Target: DUF4351 domain-containing protein from Petrotogaceae

Target sequence: MRSAFEKDIERFYKAFRLIVELINKMQDKEKADEVFEMCIKYLLNVRDDIEIEELERTAKEESVERGELIMSIAEKLREEGIEKGIKKGKIEGKKEIAINVLSQRFGNELTEELTEKIRNADDETINYIGDNLLEITIEELKEILNLK

Starting binder sequence: SDEARRLRRRLLEALGEMAETAKNPPDRALARAVFDLIYILIPDDGDPELLEEVEEYERRFRRIERRQ

Computed backbone of the complex, before any changes:
């Protein structure tokens, strides 16, 4: 996906420098911090090709504190992404284990429809099934997954 | 991405509120500068719905600027 960013890199950093300058002039310091953080989060989420070091360097020309804050925000976003990925991987693993065990327990009664319902269930449902994997009955499983 | 879209909308709403209530030239200038940055970041082959949304905010923002 191409964007105007590749064609207007000079305009981008000029605008960014002005933003940092104006942030430092705001009287409401709490609002200034809020706007700055929202702006940085947006930039880092909208594009993968923004060089964080260049963003930091540019901001430091106006404020060392703002430049250092960029690195803190970037680290926070990285941590949140890692945490979400680990959680997603754990849930997918639980689904695979549940399908394997319940297929052995229920045989043909674990229909393709039930299996698909397990794959599409929300995190709380999967955690419940996993916690009760050896005890859950086929009738309870159908009830939890809203299947008759 | 959906996160980028959500962050952009929150940012645009905050800038609109700031422009409507701010009496300080630097606050209004900041809102303009952030808005211009958002425009630069829109992909060349951007989603028409995204472009229409941003253009609607621009028209609203220009109305506010002219009243002040």

Every structure and every effect on binding described here is computed, not measured in an experiment.

## Step 1: S1A

Problem: What happens when S1A removes the hydroxyl from the binder's first residue?

Solution: Predicted affinity falls, and the starting design remains the running best. S1 only grazes the target's N45, and alanine makes no lasting contact. Serine may suit the start of the first helix better, but so faint a contact does little to explain the loss.

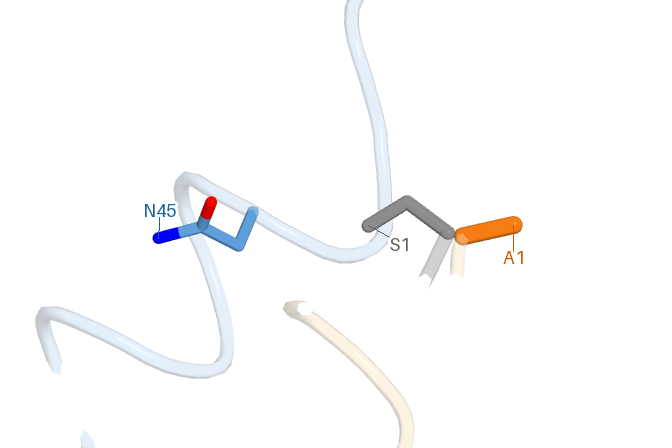
S1A, with the old side chain in gray, the new one in orange and the target's N45 in blue. These views use one predicted model apiece and draw its polar contacts as dashes; a bond that most other predictions lack is treated as absent in the text.

## Step 2: P26V

Problem: How does the binder fare with P26V, near the start of its second helix?

Solution: The substitution is predicted to improve binding and joins the running best. Proline brushes the target's L22, while valine has no steady partner in this model. The pose shifts, however: binder residues L11, A14 and L15 gain contacts with the target's C39, M38 and V35, respectively. Binder A4 leaves the target's N45 and V46, and binder R8 loses its hydrogen bond to the target's Y42. The benefit may be indirect, with removal of the rigid proline ring letting the helices settle differently.

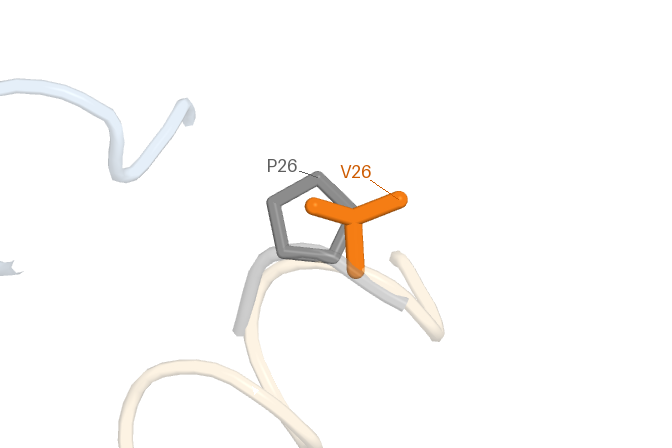
P26V, with the old binder laid onto the new pose and no target residue near enough to draw.

## Step 3: V34A

Problem: What does V34A do by shortening a side chain midway along the binder's second helix?

Solution: It scores far below the running best and is dropped. In the current pose V34 rests against the target's L22, which alanine hardly reaches. Losing the branched hydrocarbon probably leaves this hydrophobic part of the interface underfilled.

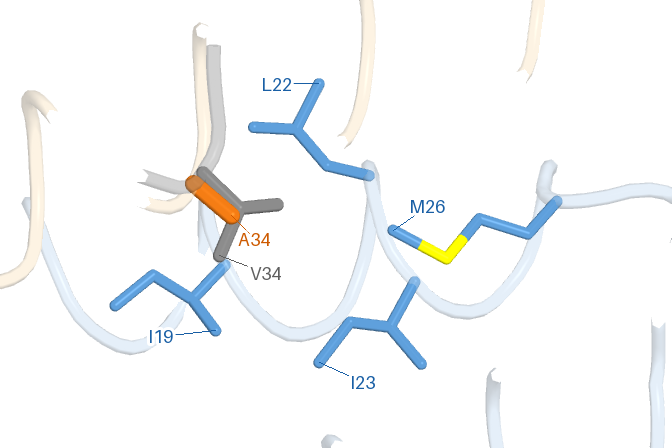
V34A beside the target's I19, L22, I23 and M26.

## Step 4: N24Q

Problem: N24Q lengthens an amide side chain in the loop between the binder's first two helices. What follows?

Solution: Predicted affinity rises, so the running best now carries P26V and N24Q. Asparagine hydrogen-bonds to the target's Q27, whereas glutamine lies against it. The pose shifts again, returning binder A4 to the target's N45 and V46 and restoring the hydrogen bond from binder R8 to the target's Y42. In exchange, binder L11, L15 and D27 lose contact with the target's C39, V35 and M26, respectively. The gain may owe more to this reseating than to the loop contact itself.

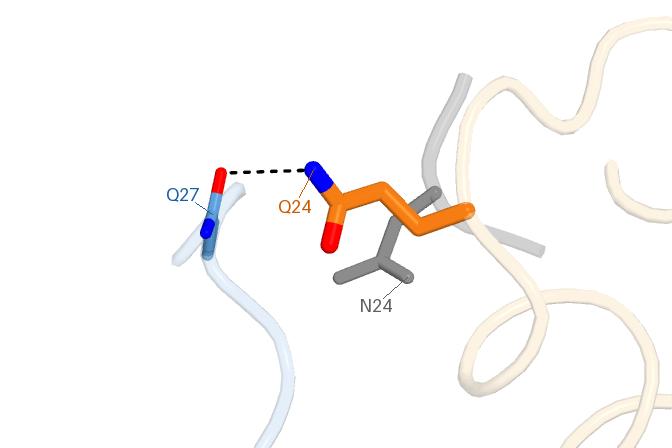
N24Q and the target's Q27, with the old binder laid onto the new pose.

## Step 5: D45G

Problem: What is the effect of D45G, in the loop after the binder's second helix?

Solution: Predicted binding is essentially unchanged, and D45 stays. Neither aspartate nor glycine holds a contact with the target, which suggests that the lost charge and added flexibility matter little here.

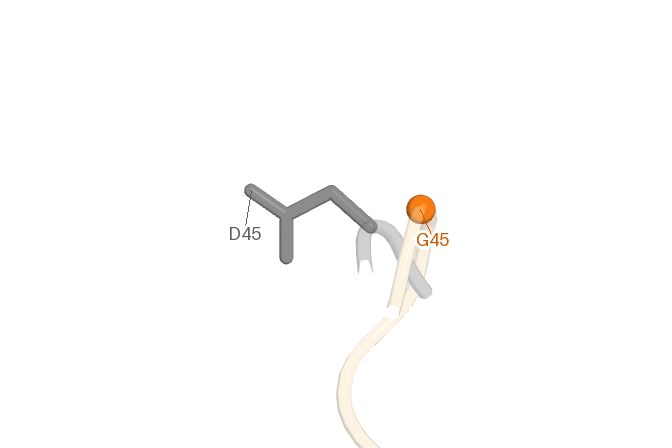
D45G, with no target residue close enough to show.

## Step 6: V34W

Problem: How does V34W, which places a large aromatic side chain on the binder's second helix, compare with the running best?

Solution: It underperforms by a wide margin in silico, so valine is kept. V34 now sits against the target's I19. Tryptophan keeps that contact and also reaches the target's F16, F36 and C39. Elsewhere, binder A33 moves from the target's L18 to I19, binder L11 gains the target's C39, and binder A4 loses the target's N45 and V46. The bulky ring may disturb how the helices sit. Since alanine also scores far below valine, this site seems to need a closely matched size.

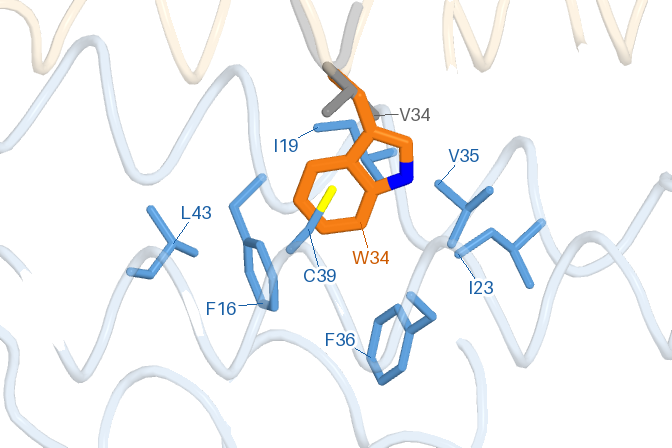
V34W among the target's F16, I19, I23, V35, F36, C39 and L43.

## Step 7: R67A

Problem: Does R67A, near the end of the binder's third helix, alter predicted binding?

Solution: The variant scores about level with the running best and is not adopted. Neither residue engages the target steadily, so the long, positively charged side chain appears to add little to the interface.

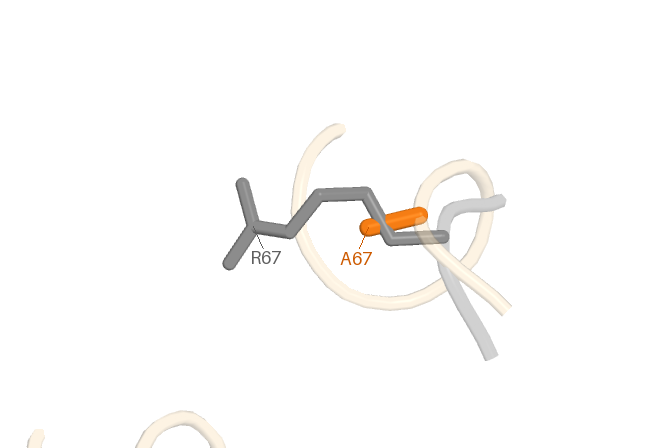
R67A, with no target residue within drawing range.

## Step 8: Q24E

Problem: What comes of Q24E, which turns the binder's loop amide into an acid?

Solution: Predicted affinity holds steady, and Q24 is retained. Glutamate lies against the target's Q27 just as glutamine does. Their similar shapes suggest that length counts for more than charge at this position.

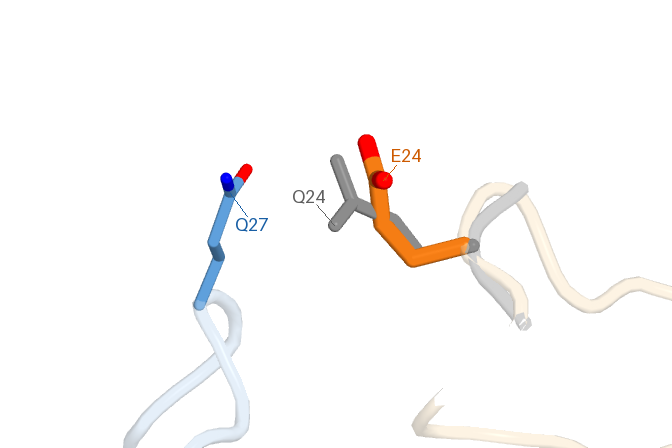
Q24E next to the target's Q27.

## Step 9: L37F

Problem: L37F exchanges a branched side chain for an aromatic ring on the binder's second helix. How does it score?

Solution: It roughly matches the running best in silico, and leucine stays. L37 nestles against the target's F12, I19 and L43, and phenylalanine adds the target's A15, F16 and C39. Binder L41 also gains the target's Y42, L43 and V46. On the first helix, though, binder A4 loses the target's N45 and V46, and binder A14 loses the target's M38. Gains along one helix plausibly cancel losses along the other.

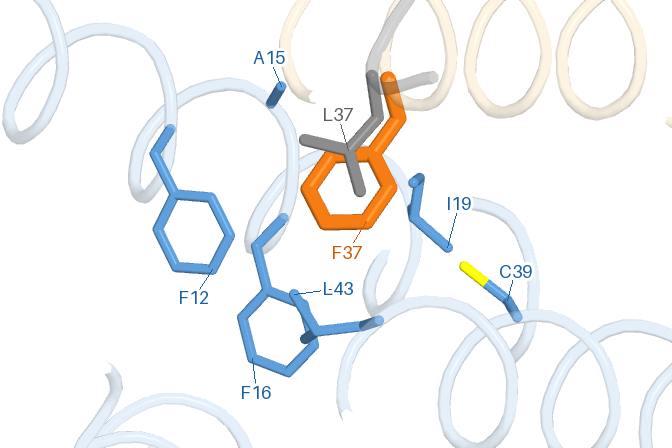
L37F among the target's F12, A15, F16, I19, C39 and L43.

## Step 10: A33Y

Problem: What happens when A33Y puts a phenol ring on the binder's second helix?

Solution: The substitution is predicted to impair binding severely and is discarded. A33 meets the target's L18, and tyrosine touches both L18 and L22. Meanwhile, binder R8 loses its hydrogen bond to the target's Y42, and binder V26 loses the contact it has by now made with the target's M26. Alanine probably permits a close approach that the ring obstructs.

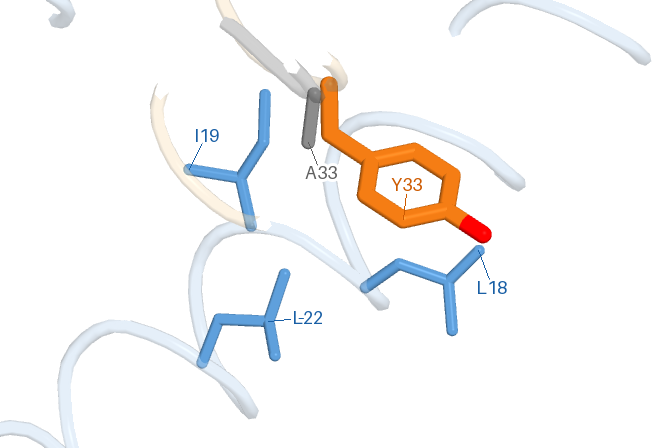
A33Y beside the target's L18, I19 and L22.

## Step 11: A29L

Problem: How does the binder respond to A29L, one turn earlier on the same helix?

Solution: There is no clear change in predicted affinity, so A29 remains. Alanine and leucine both lean on the target's L22. The site seems to have room for a larger side chain, but the extra hydrocarbon finds no new partner.

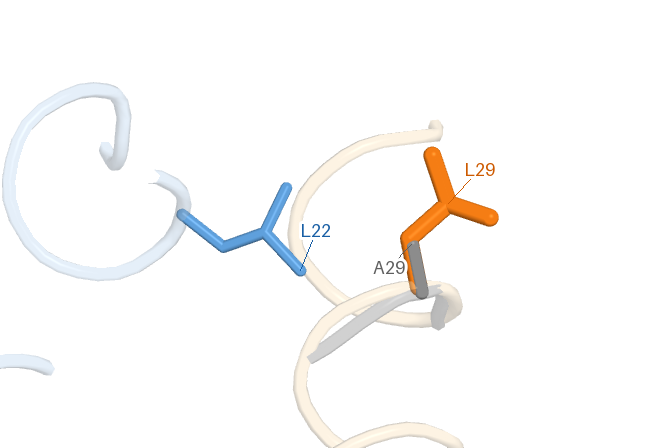
A29L against the target's L22.

## Step 12: I38V

Problem: What does trimming one carbon from the binder's second helix with I38V do?

Solution: The design scores about the same as the running best, which keeps I38. Both side chains touch the target's Y42, so the shorter valine apparently offers enough hydrophobic surface to that residue.

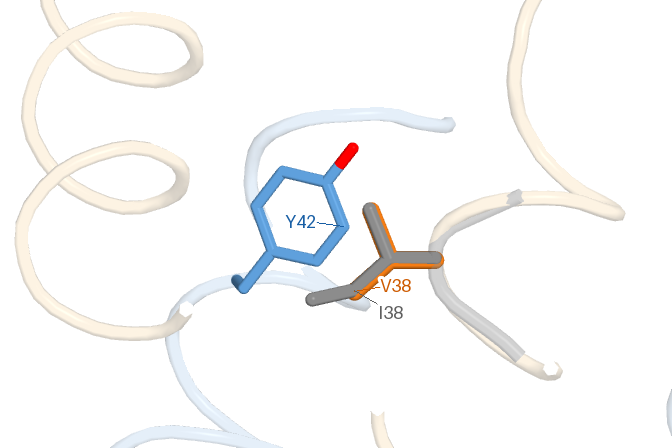
I38V alongside the target's Y42.

## Step 13: A33I

Problem: A33I brings a branched aliphatic side chain to the binder's second helix. What is the result?

Solution: Predicted affinity falls steeply, and alanine is kept. A33 fits against the target's L18, but the isoleucine variant cannot be placed reliably on the target, so its contacts are unknown. Together with A33Y, the result suggests too little room for bulk, whether aromatic or aliphatic.

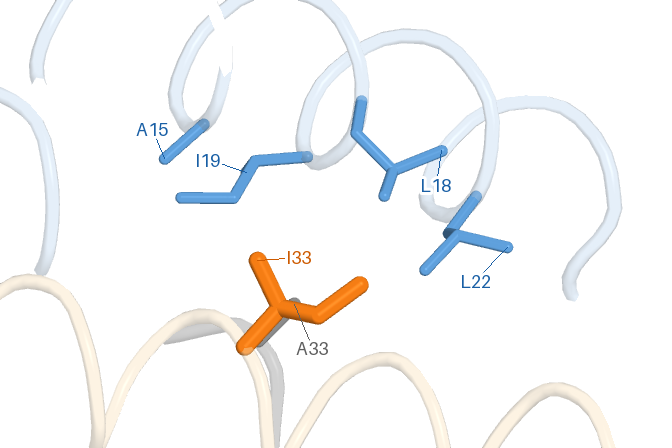
A33I with the target's A15, L18, I19 and L22.

## Step 14: R10E

Problem: What follows when R10E reverses a charge on the binder's first helix?

Solution: Computed binding hardly moves, and the running best stands. Arginine and glutamate each only skim the target's M38, a marginal contact that seems indifferent to the sign of the charge.

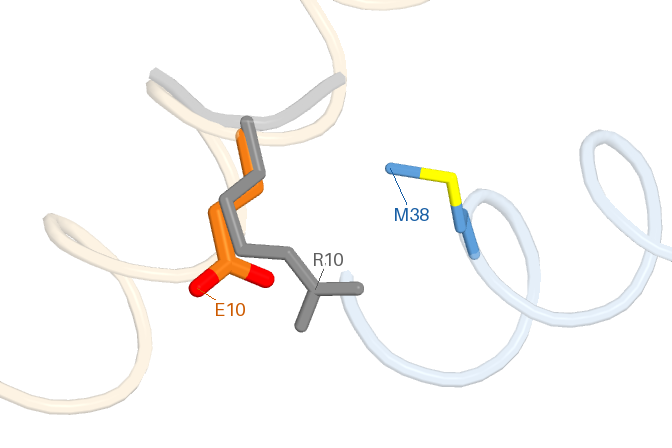
R10E near the target's M38.

## Step 15: I38L

Problem: How does I38L, which moves a side-chain branch on the binder's second helix, turn out?

Solution: It performs on a par with the running best in silico and is not carried forward. Leucine preserves the contact with the target's Y42. Binder L11 and V34 gain the target's C39, and binder L41 gains the target's Y42. Against that, binder L11 loses the target's Y42, and binder A4 loses the target's N45 and V46. The packing appears to be redistributed without net benefit.

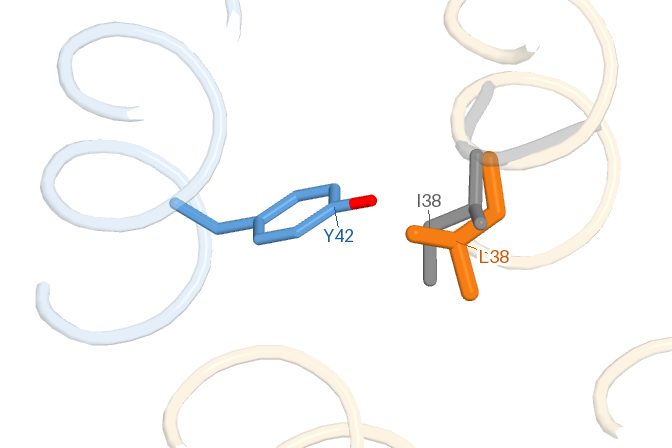
I38L beside the target's Y42.

## Step 16: R10V

Problem: What is the effect of R10V, which puts a short hydrophobic residue on the binder's first helix?

Solution: Predicted affinity is about the same, so R10 stays. Valine, like arginine, makes only glancing contact with the target's M38. The position probably lies too near the edge of the interface for hydrophobicity to help.

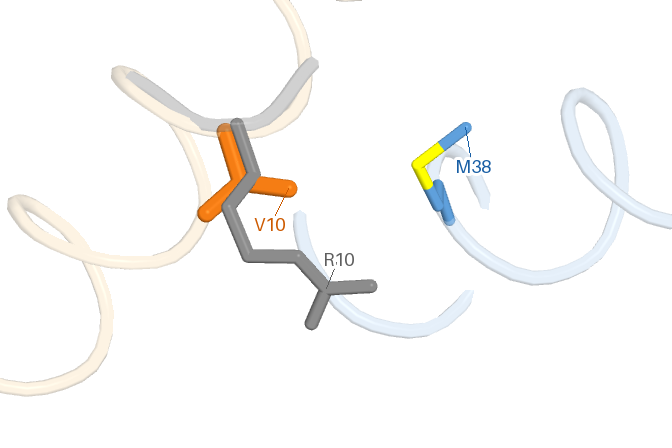
R10V near the target's M38.

## What this target wants from a binder

The best design overall carries N24Q and P26V. It far outperforms the starting binder in silico, and its interface is predicted with confidence.

Final binder sequence: SDEARRLRRRLLEALGEMAETAKQPVDRALARAVFDLIYILIPDDGDPELLEEVEEYERRFRRIERRQ

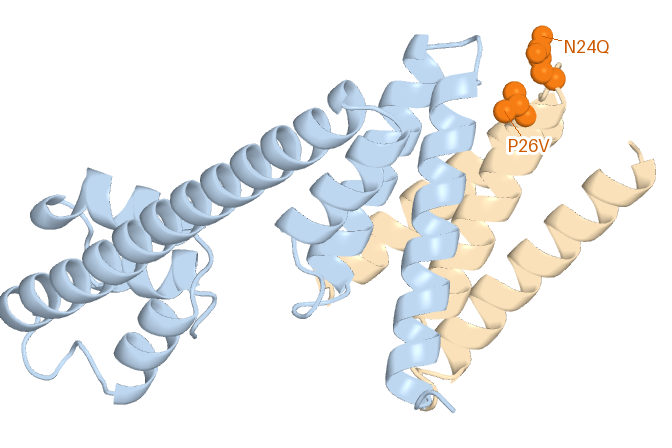
The final complex, with the target in pale blue, the binder in pale orange and the side chains from N24Q and P26V as orange spheres.

The predictions favor a closely fitted hydrophobic face on the binder's second helix. Binder L30 covers the target's I19, L22, I23 and M26, binder V34 meets the target's I19, and binder L37 spans the target's F12, I19 and L43. Position 33, facing the target's L18, does best as a small alanine, and position 34 as a medium-sized valine. There is more latitude at binder positions 29 (alanine or leucine), 37 (leucine or phenylalanine) and 38 (isoleucine, valine or leucine).

On the first helix, binder A4, L7, L11, A14 and M18 offer nonpolar side chains to the target helix bearing K31 through V46, and binder R8 hydrogen-bonds to the target's Y42. These roles, like that of binder L30, rest on modelled contacts alone, as none of these residues is substituted. Where the binder's helices connect, the predictions favor glutamine or glutamate at 24 and valine over proline at 26. In the final model, that valine rests against the target's L22, K25 and M26.

The predictions disfavor bulk at binder position 33, a much smaller or larger residue at 34 and, less strongly, alanine at 1. The substitutions tried at 10, 45 and 67 make little difference. Above all, they favor side chains that fit the available space, since touching more of the target does not by itself raise predicted affinity.